# Designing a minibinder against Immunity protein 26

A tryptophan, with its broad indole ring, sits on a strand near the C-terminal end of Immunity protein 26 from Flavobacteriaceae. The surface around it is the site considered here for a helical minibinder of 88 residues.

Target sequence, possibly one domain of the protein: MTITGTINQVFPRFYYKEGKKINYYELLVSYNFYNGVNEILLLAKDFDKRDLNNKEQLFVFEFDIASKFVNDKLMTDFYLQSYKKVNNQNENPLIVIRTYFEKSGFEVLNKQEVKKRVKVFGKFTSIHRNQPPLFCYFWEDNHFLVDINKVSKIQLNCRSLPYKDKYISNVEVWRTMENDNFIGSIL

Starting binder: MSRERFTRLFLNEGAIFLMKQAKKGRDLEDAFREFLEAAYAKAPPEFRDIVEAFKSDDMVRRVVALFERNRHLDPHDIAKRLYEEFVA

The two are predicted to dock like this:
Amino acid sequence: MTITGTINQVFPRFYYKEGKKINYYELLVSYNFYNGVNEILLLAKDFDKRDLNNKEQLFVFEFDIASKFVNDKLMTDFYLQSYKKVNNQNENPLIVIRTYFEKSGFEVLNKQEVKKRVKVFGKFTSIHRNQPPLFCYFWEDNHFLVDINKVSKIQLNCRSLPYKDKYISNVEVWRTMENDNFIGSIL
Amino acid sequence: MSRERFTRLFLNEGAIFLMKQAKKGRDLEDAFREFLEAAYAKAPPEFRDIVEAFKSDDMVRRVVALFERNRHLDPHDIAKRLYEEFVA
Repeated sequence: MTITGTINQVFPRFYYKEGKKINYYELLVSYNFYNGVNEILLLAKDFDKRDLNNKEQLFVFEFDIASKFVNDKLMTDFYLQSYKKVNNQNENPLIVIRTYFEKSGFEVLNKQEVKKRVKVFGKFTSIHRNQPPLFCYFWEDNHFLVDINKVSKIQLNCRSLPYKDKYISNVEVWRTMENDNFIGSIL
Repeated sequence: MSRERFTRLFLNEGAIFLMKQAKKGRDLEDAFREFLEAAYAKAPPEFRDIVEAFKSDDMVRRVVALFERNRHLDPHDIAKRLYEEFVA
């Protein structure tokens, strides 16, 4: 997954493994997604502190999605793989949004009613044999976005929302991409 | 693909396209006409009549007016309102 955005905040974190303290970082990133700005929490093994010197600095972030569905709960983490500075001083910077999944299969795992709408939780099998399945949700009233009988490329809305004193990460199916939807090729 | 599924996807893609063009400051009636030409060319022959029904000047004006009234909504919700107004 690839996005272009800015770093809003960095949270130094740690955990213990076999008695050893392991340091890591949570990067809160803002990026544009269609009708608004998303925040996304990226888990990073390392980070150059000098990259916080300019809060308006654009970066291209490469990240992976780790998702699972356990005890009727969707659990999602975003792992930062790499990031690079983008020149934003003298011209329109290159904006990259590649948040999609190429599925060969789909399985409904559960449905949950939320405020008169139904979330459908699903397991999406990749067309790429070495890529793990994606666990995410869509709104039932948007069911036309998912074609269980066809290989498709789905656009993902990847975001993290504050809940109490932490961020909860989510993946929503936003739409079917042009490879699965004939009309999508005009965009 | 059913006629209902095609129609919903067509309107959803139209709403997303209009939102992108609106952010660029483009005239939305011109933008929607461009979308309709592209959608007609790409549509399976059995669904071209669905696209054609939106090509009149009156329909273009009415679609853009509905989009403008609902510009604050998620494009998926705009598309549902388009379906309810012009199809259902």

Every structure and outcome here comes from computation, and no affinity has been measured. Each round mutates the best design so far and is compared with it. The starting binder has no reliably predicted position on the target.

## The binder's fifth and first helices

What does phenylalanine in place of His76, on helix 5, do? It is expected to hurt. Neither version settles into a trustworthy pose, so contacts cannot explain the result, and His76 stays.

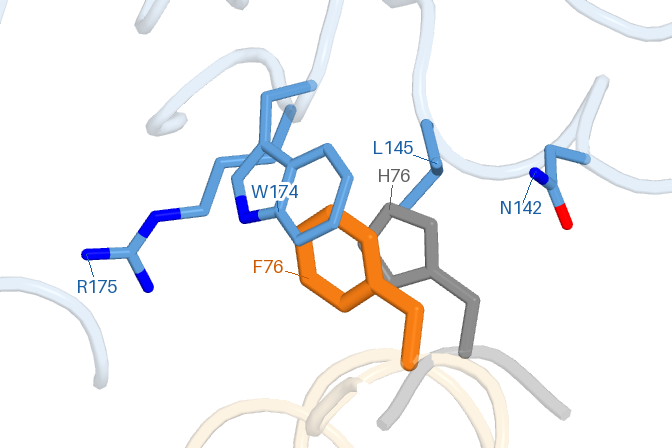
Phenylalanine in place of His76 near target Trp174 and Leu145, with the old side chain gray, the new one orange and target residues blue. Each close-up shows one of several predicted models, with close polar atoms joined by dashes; the text goes by what most predictions agree on, which may be fewer bonds.

How does lysine in place of Glu13, on helix 1, fare? This design is expected to be a weaker binder and is dropped. The mutation reverses a charge, but the binder's placement remains too uncertain to identify a partner.

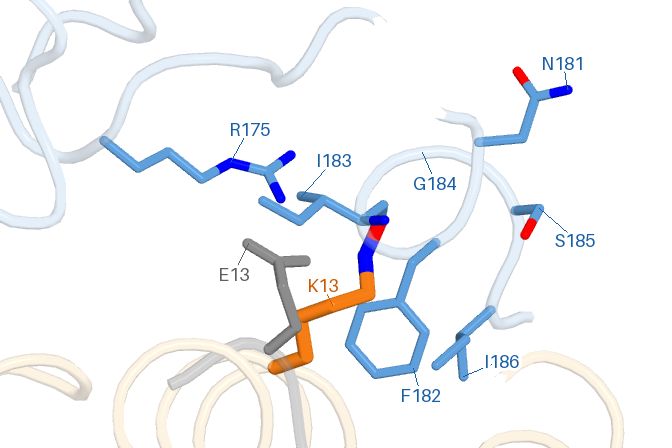
Lysine in place of Glu13, with target Arg175, Phe182 and Ile183.

What about tyrosine in place of Phe17, further along helix 1? It is expected to help, and this becomes the best design so far. A credible pose appears, with the tyrosine against the target's Leu187. An aromatic ring suits that nonpolar neighbor, though the contact does not explain what the added hydroxyl contributes.

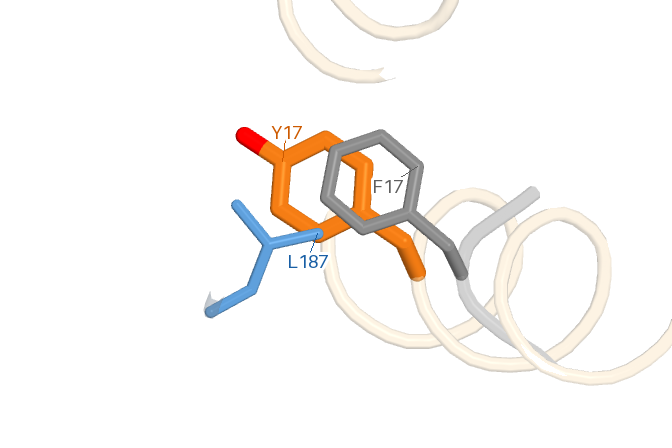
Tyrosine in place of Phe17, beside target Leu187.

## The loop before helix 5

What follows from asparagine in place of Asp74? A weaker binder is expected, so aspartate stays. Asp74 lies against the target's Trp174, whereas the neutral asparagine only grazes the target's Asn35. Elsewhere, the binder's Ala38 loses contact with the target's Ile186, suggesting a shift that extends beyond the loop.

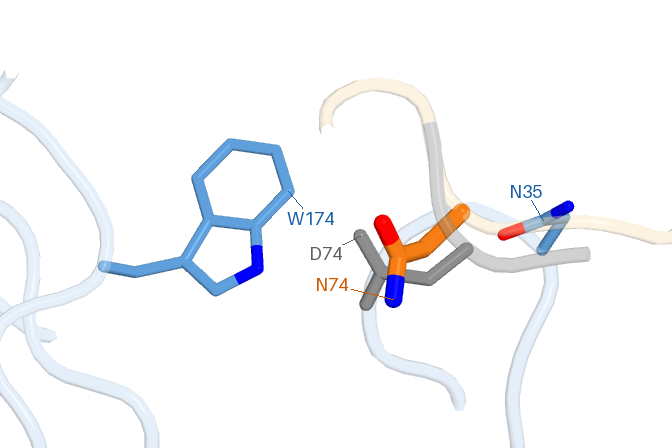
Asparagine in place of Asp74, with target Asn35 and Trp174.

## Helix 1 and its surroundings

How does leucine in place of Arg5 compare? It is expected to hurt badly and is discarded. Arg5 rests on the target's Phe144 and hydrogen-bonds to its backbone, but with leucine the pose becomes uncertain. Leucine's side chain cannot donate a hydrogen bond, which may account for the loss.

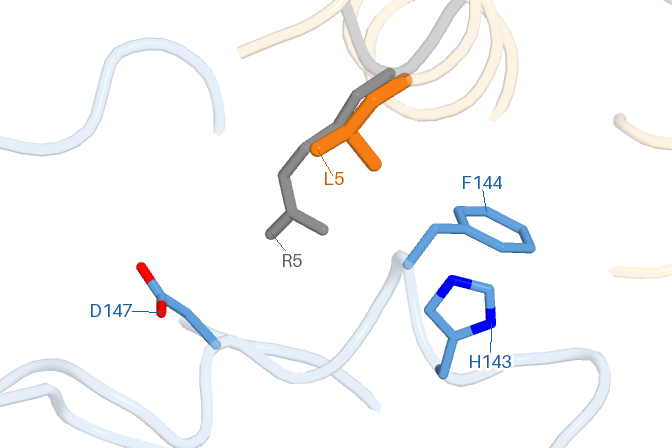
Leucine in place of Arg5, near target Phe144 and Asp147.

What comes of phenylalanine in place of Leu9 together with alanine in place of Met19? The pair is expected to make a much weaker binder, and neither is kept. Leu9 touches the target's Leu145, and Met19 lies along its Tyr34 and Asn35. With one enlarged and the other shortened, no dependable pose remains, and this round cannot apportion the blame.

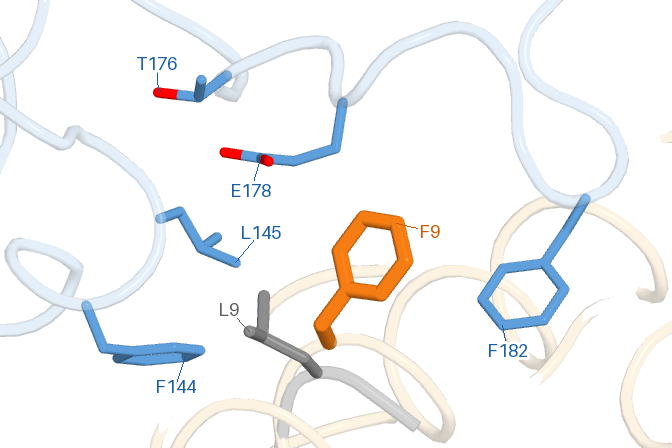
Phenylalanine in place of Leu9, with target Phe144, Leu145 and Phe182.

And tyrosine in place of Leu9? It is expected to hurt, so leucine remains. The tyrosine leaves the target's Leu145 for its Ile183 and Ile186, and hydrogen-bonds to the backbone of its Thr176. These new contacts apparently do not make up for the fit of the smaller leucine.

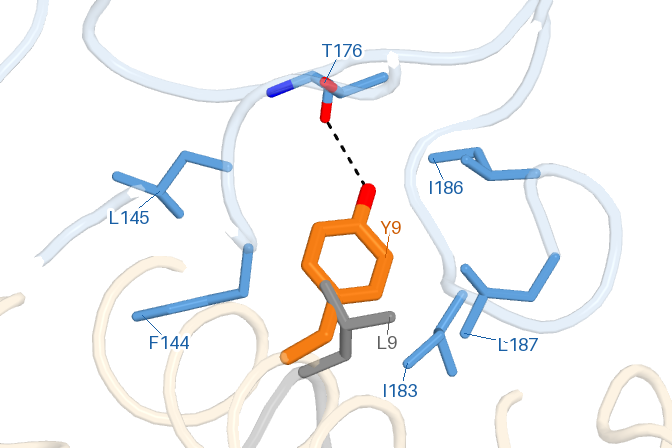
Tyrosine in place of Leu9, among target Leu145, Thr176, Ile183 and Ile186.

What does arginine in place of Lys23 bring? Predicted binding is essentially unchanged, and lysine is retained. Both hydrogen-bond to the backbone of the target's Tyr34, and arginine also leans against that residue. Other contacts shift, including a new hydrogen bond from the binder's His76 to the target's Trp174, without net benefit. Either long, basic donor seems adequate.

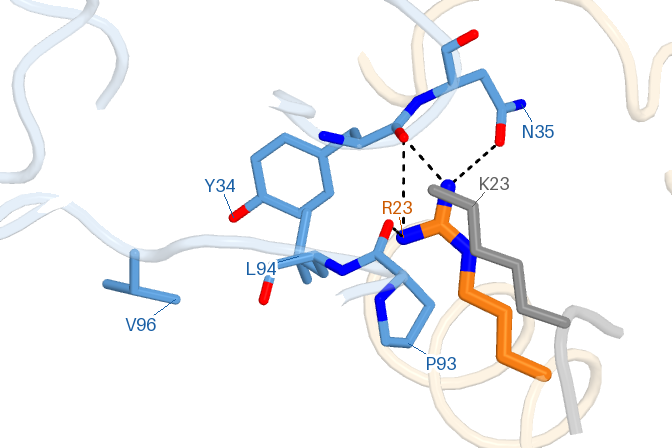
Arginine in place of Lys23, near target Tyr34 and Asn35.

What does phenylalanine in place of Leu9 do alone? A far weaker binder is expected, and it is set aside. Leucine's contact with the target's Leu145 gives way to an unresolved pose, so this mutation is damaging even with Met19 intact. Both aromatics tried here fare worse than leucine, perhaps because a rigid ring fits the space poorly.

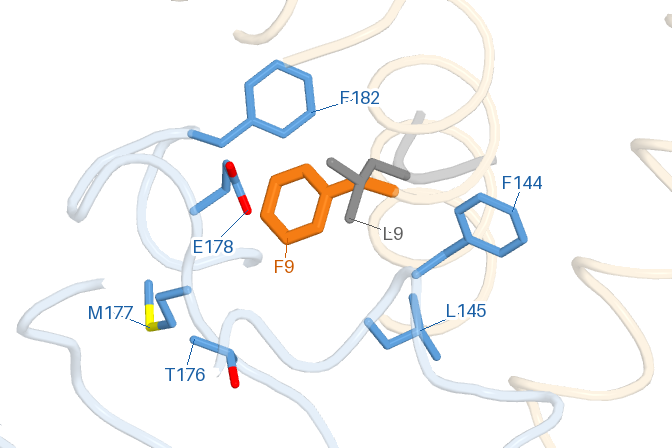
Phenylalanine in place of Leu9, near target Phe144, Leu145 and Thr176.

How about threonine in place of Asn12, combined with glutamine in place of Pro75 on helix 5? Together they are expected to hurt greatly, and both are dropped. Asn12 meets the target's Leu145 and Pro75 its Tyr34, but the mutant cannot be placed with confidence. Threonine's branching is awkward in helices, and glutamine lacks proline's rigidity, so either could be responsible.

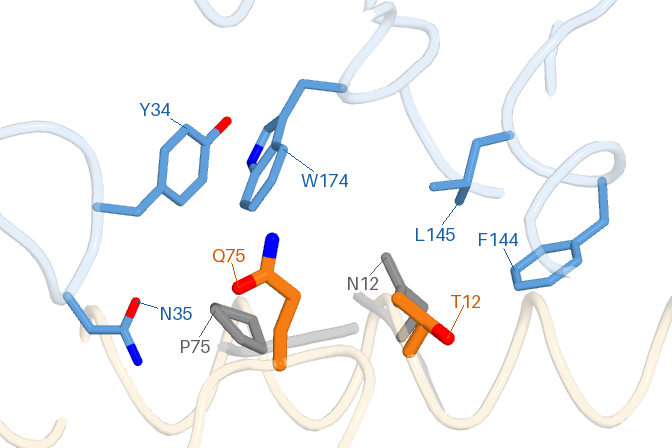
Threonine in place of Asn12 and glutamine in place of Pro75, with target Tyr34, Leu145 and Trp174.

What results from leucine in place of Lys20, with glutamine in place of His72 in the loop? This design is expected to be a stronger binder, and both mutations join Tyr17 in the best design so far. Lys20 has no consistent partner, while leucine offers a nonpolar surface to the target's Tyr34. Position 72 gives up its backbone hydrogen bond to the target's Asn35.

The binder's Leu9 and Asn12 now meet the target's Phe144, and its Arg5 forms a salt bridge with the target's Asp147. Binder Asn12 and His76 leave target Leu145, and binder Pro75 leaves target Tyr34. The leucine contact is a plausible source of the gain, but neither mutation is tested alone.

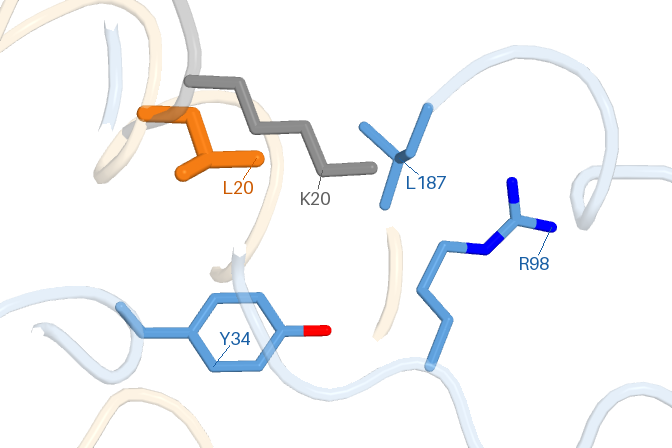
Leucine in place of Lys20, with target Tyr34, Arg98 and Leu187.

What happens with phenylalanine in place of Tyr17, restoring the original residue? It is expected to make little difference, and tyrosine stays. The ring's contact moves from the target's Leu187 to the neighboring Ile186. In this background, the hydroxyl appears dispensable.

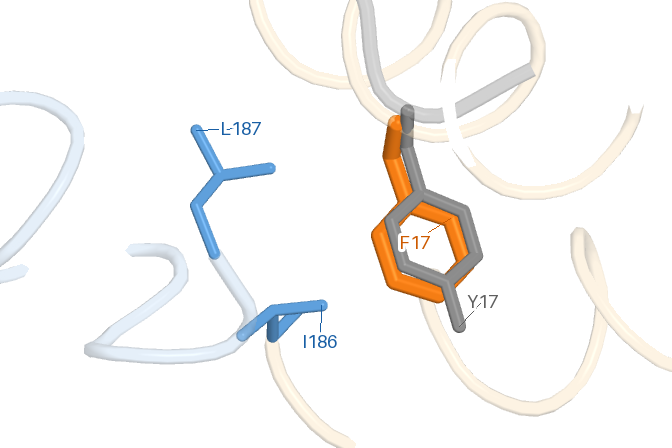
Phenylalanine in place of Tyr17, beside target Ile186 and Leu187.

Where does tyrosine in place of Ile16 lead? The design is expected to be a much weaker binder and goes no further. Ile16 nestles among the target's Tyr34, Arg175 and Leu187, whereas the tyrosine version has no convincing pose. A large ring probably crowds a space that isoleucine already fills.

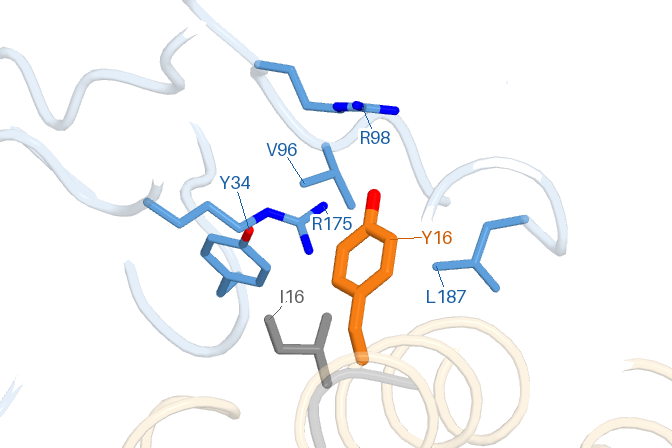
Tyrosine in place of Ile16, among target Tyr34, Arg175 and Leu187.

## Around the target's Trp174 and Arg175

How does asparagine in place of Asp74 fare in the present background? Again it is expected to hurt, and aspartate is kept. This time both side chains touch the target's Trp174, so losing that contact cannot explain both rounds. Binder Arg5 loses its bridge to target Asp147, and binder Leu9 and Asn12 leave target Phe144, while some earlier contacts return. Aspartate may help position the loop, though the contacts leave this open.

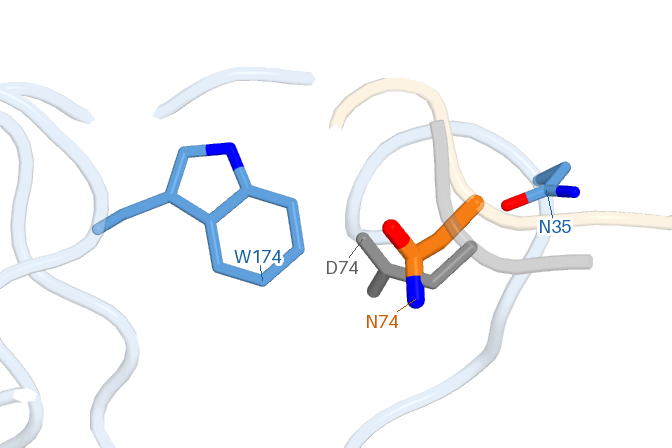
Asparagine in place of Asp74, near target Trp174 and Asn35.

What about leucine in place of Glu13, plus valine in place of Ala39 on helix 2? The combination is expected to be a weaker binder and is not adopted. Glu13 lies against the target's Arg175 and Ile183 and forms a salt bridge with the arginine, while leucine merely brushes Arg175 and nearby residues. Position 39 makes only glancing contact either way, and binder Arg5 loses its bridge to target Asp147. The missing negative charge is a likely cause, but valine may contribute.

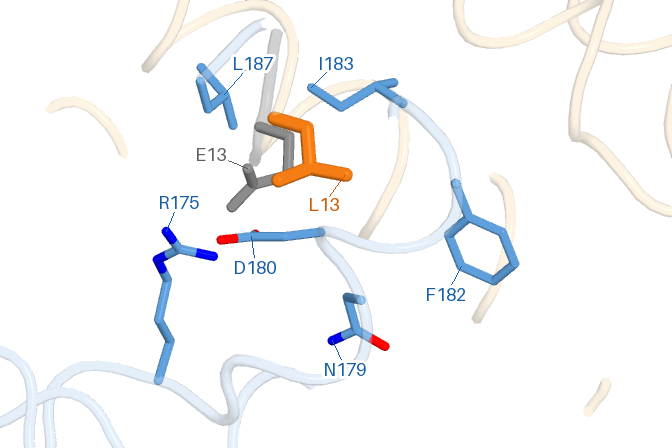
Leucine in place of Glu13, with target Arg175, Phe182 and Ile183.

What does glutamine in place of Glu13 change? It is expected to hurt severely, so glutamate remains. Glutamine still touches the target's Ile183 but loses its Arg175, and the bridge from binder Arg5 to target Asp147 disappears too. Since glutamine is nearly the same size, charge probably matters most, which also fits the lysine and leucine results.

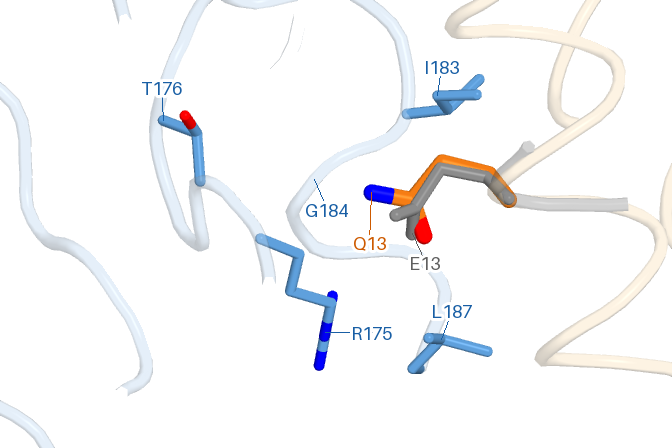
Glutamine in place of Glu13, with target Arg175 and Ile183.

How does arginine in place of His76 compare? It is expected to make a far stronger binder and is carried forward. Like histidine, it rests against the target's Trp174 and hydrogen-bonds to its backbone, but it also forms a salt bridge with the target's Glu172. Its reach and positive charge probably explain the gain, and the phenylalanine tried earlier offers neither.

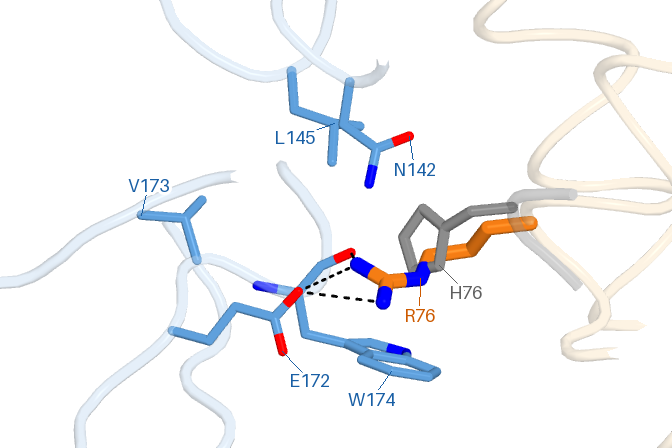
Arginine in place of His76, with target Glu172 and Trp174.

## The whole interface

The best design overall carries Tyr17, Leu20, Gln72 and Arg76. Its interface is confidently modelled, and it is expected to be a much stronger binder than the starting design.

Final binder: MSRERFTRLFLNEGAIYLMLQAKKGRDLEDAFREFLEAAYAKAPPEFRDIVEAFKSDDMVRRVVALFERNRQLDPRDIAKRLYEEFVA

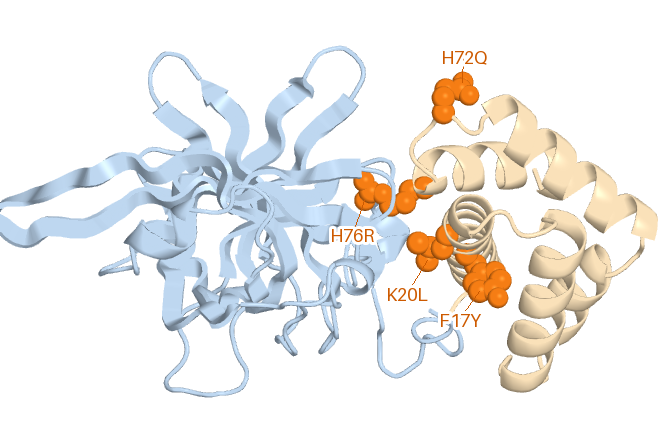
The final complex, with the target pale blue, the binder pale orange and side chains that differ from the start as orange spheres.

The predictions favor a binder with well-placed charges: glutamate at 13 for the target's Arg175, and arginine at 76 for its Glu172 and Trp174. Arginine at 5 serves the target's Phe144 and, in the final model, bridges to its Glu178. Position 23 accepts lysine or arginine as a donor to the backbone of the target's Tyr34.

Among nonpolar contacts, they favor leucine at 9 against the target's Phe144, isoleucine at 16 between its Tyr34, Arg175 and Leu187, and an aromatic at 17 near its Ile186 and Leu187. Leucine at 20 suits the target's Tyr34, though it is tested only alongside Gln72. The predictions argue against aromatic rings at 9 and 16, phenylalanine at 76, and removing the charge from the binder's Arg5, Glu13 or Asp74.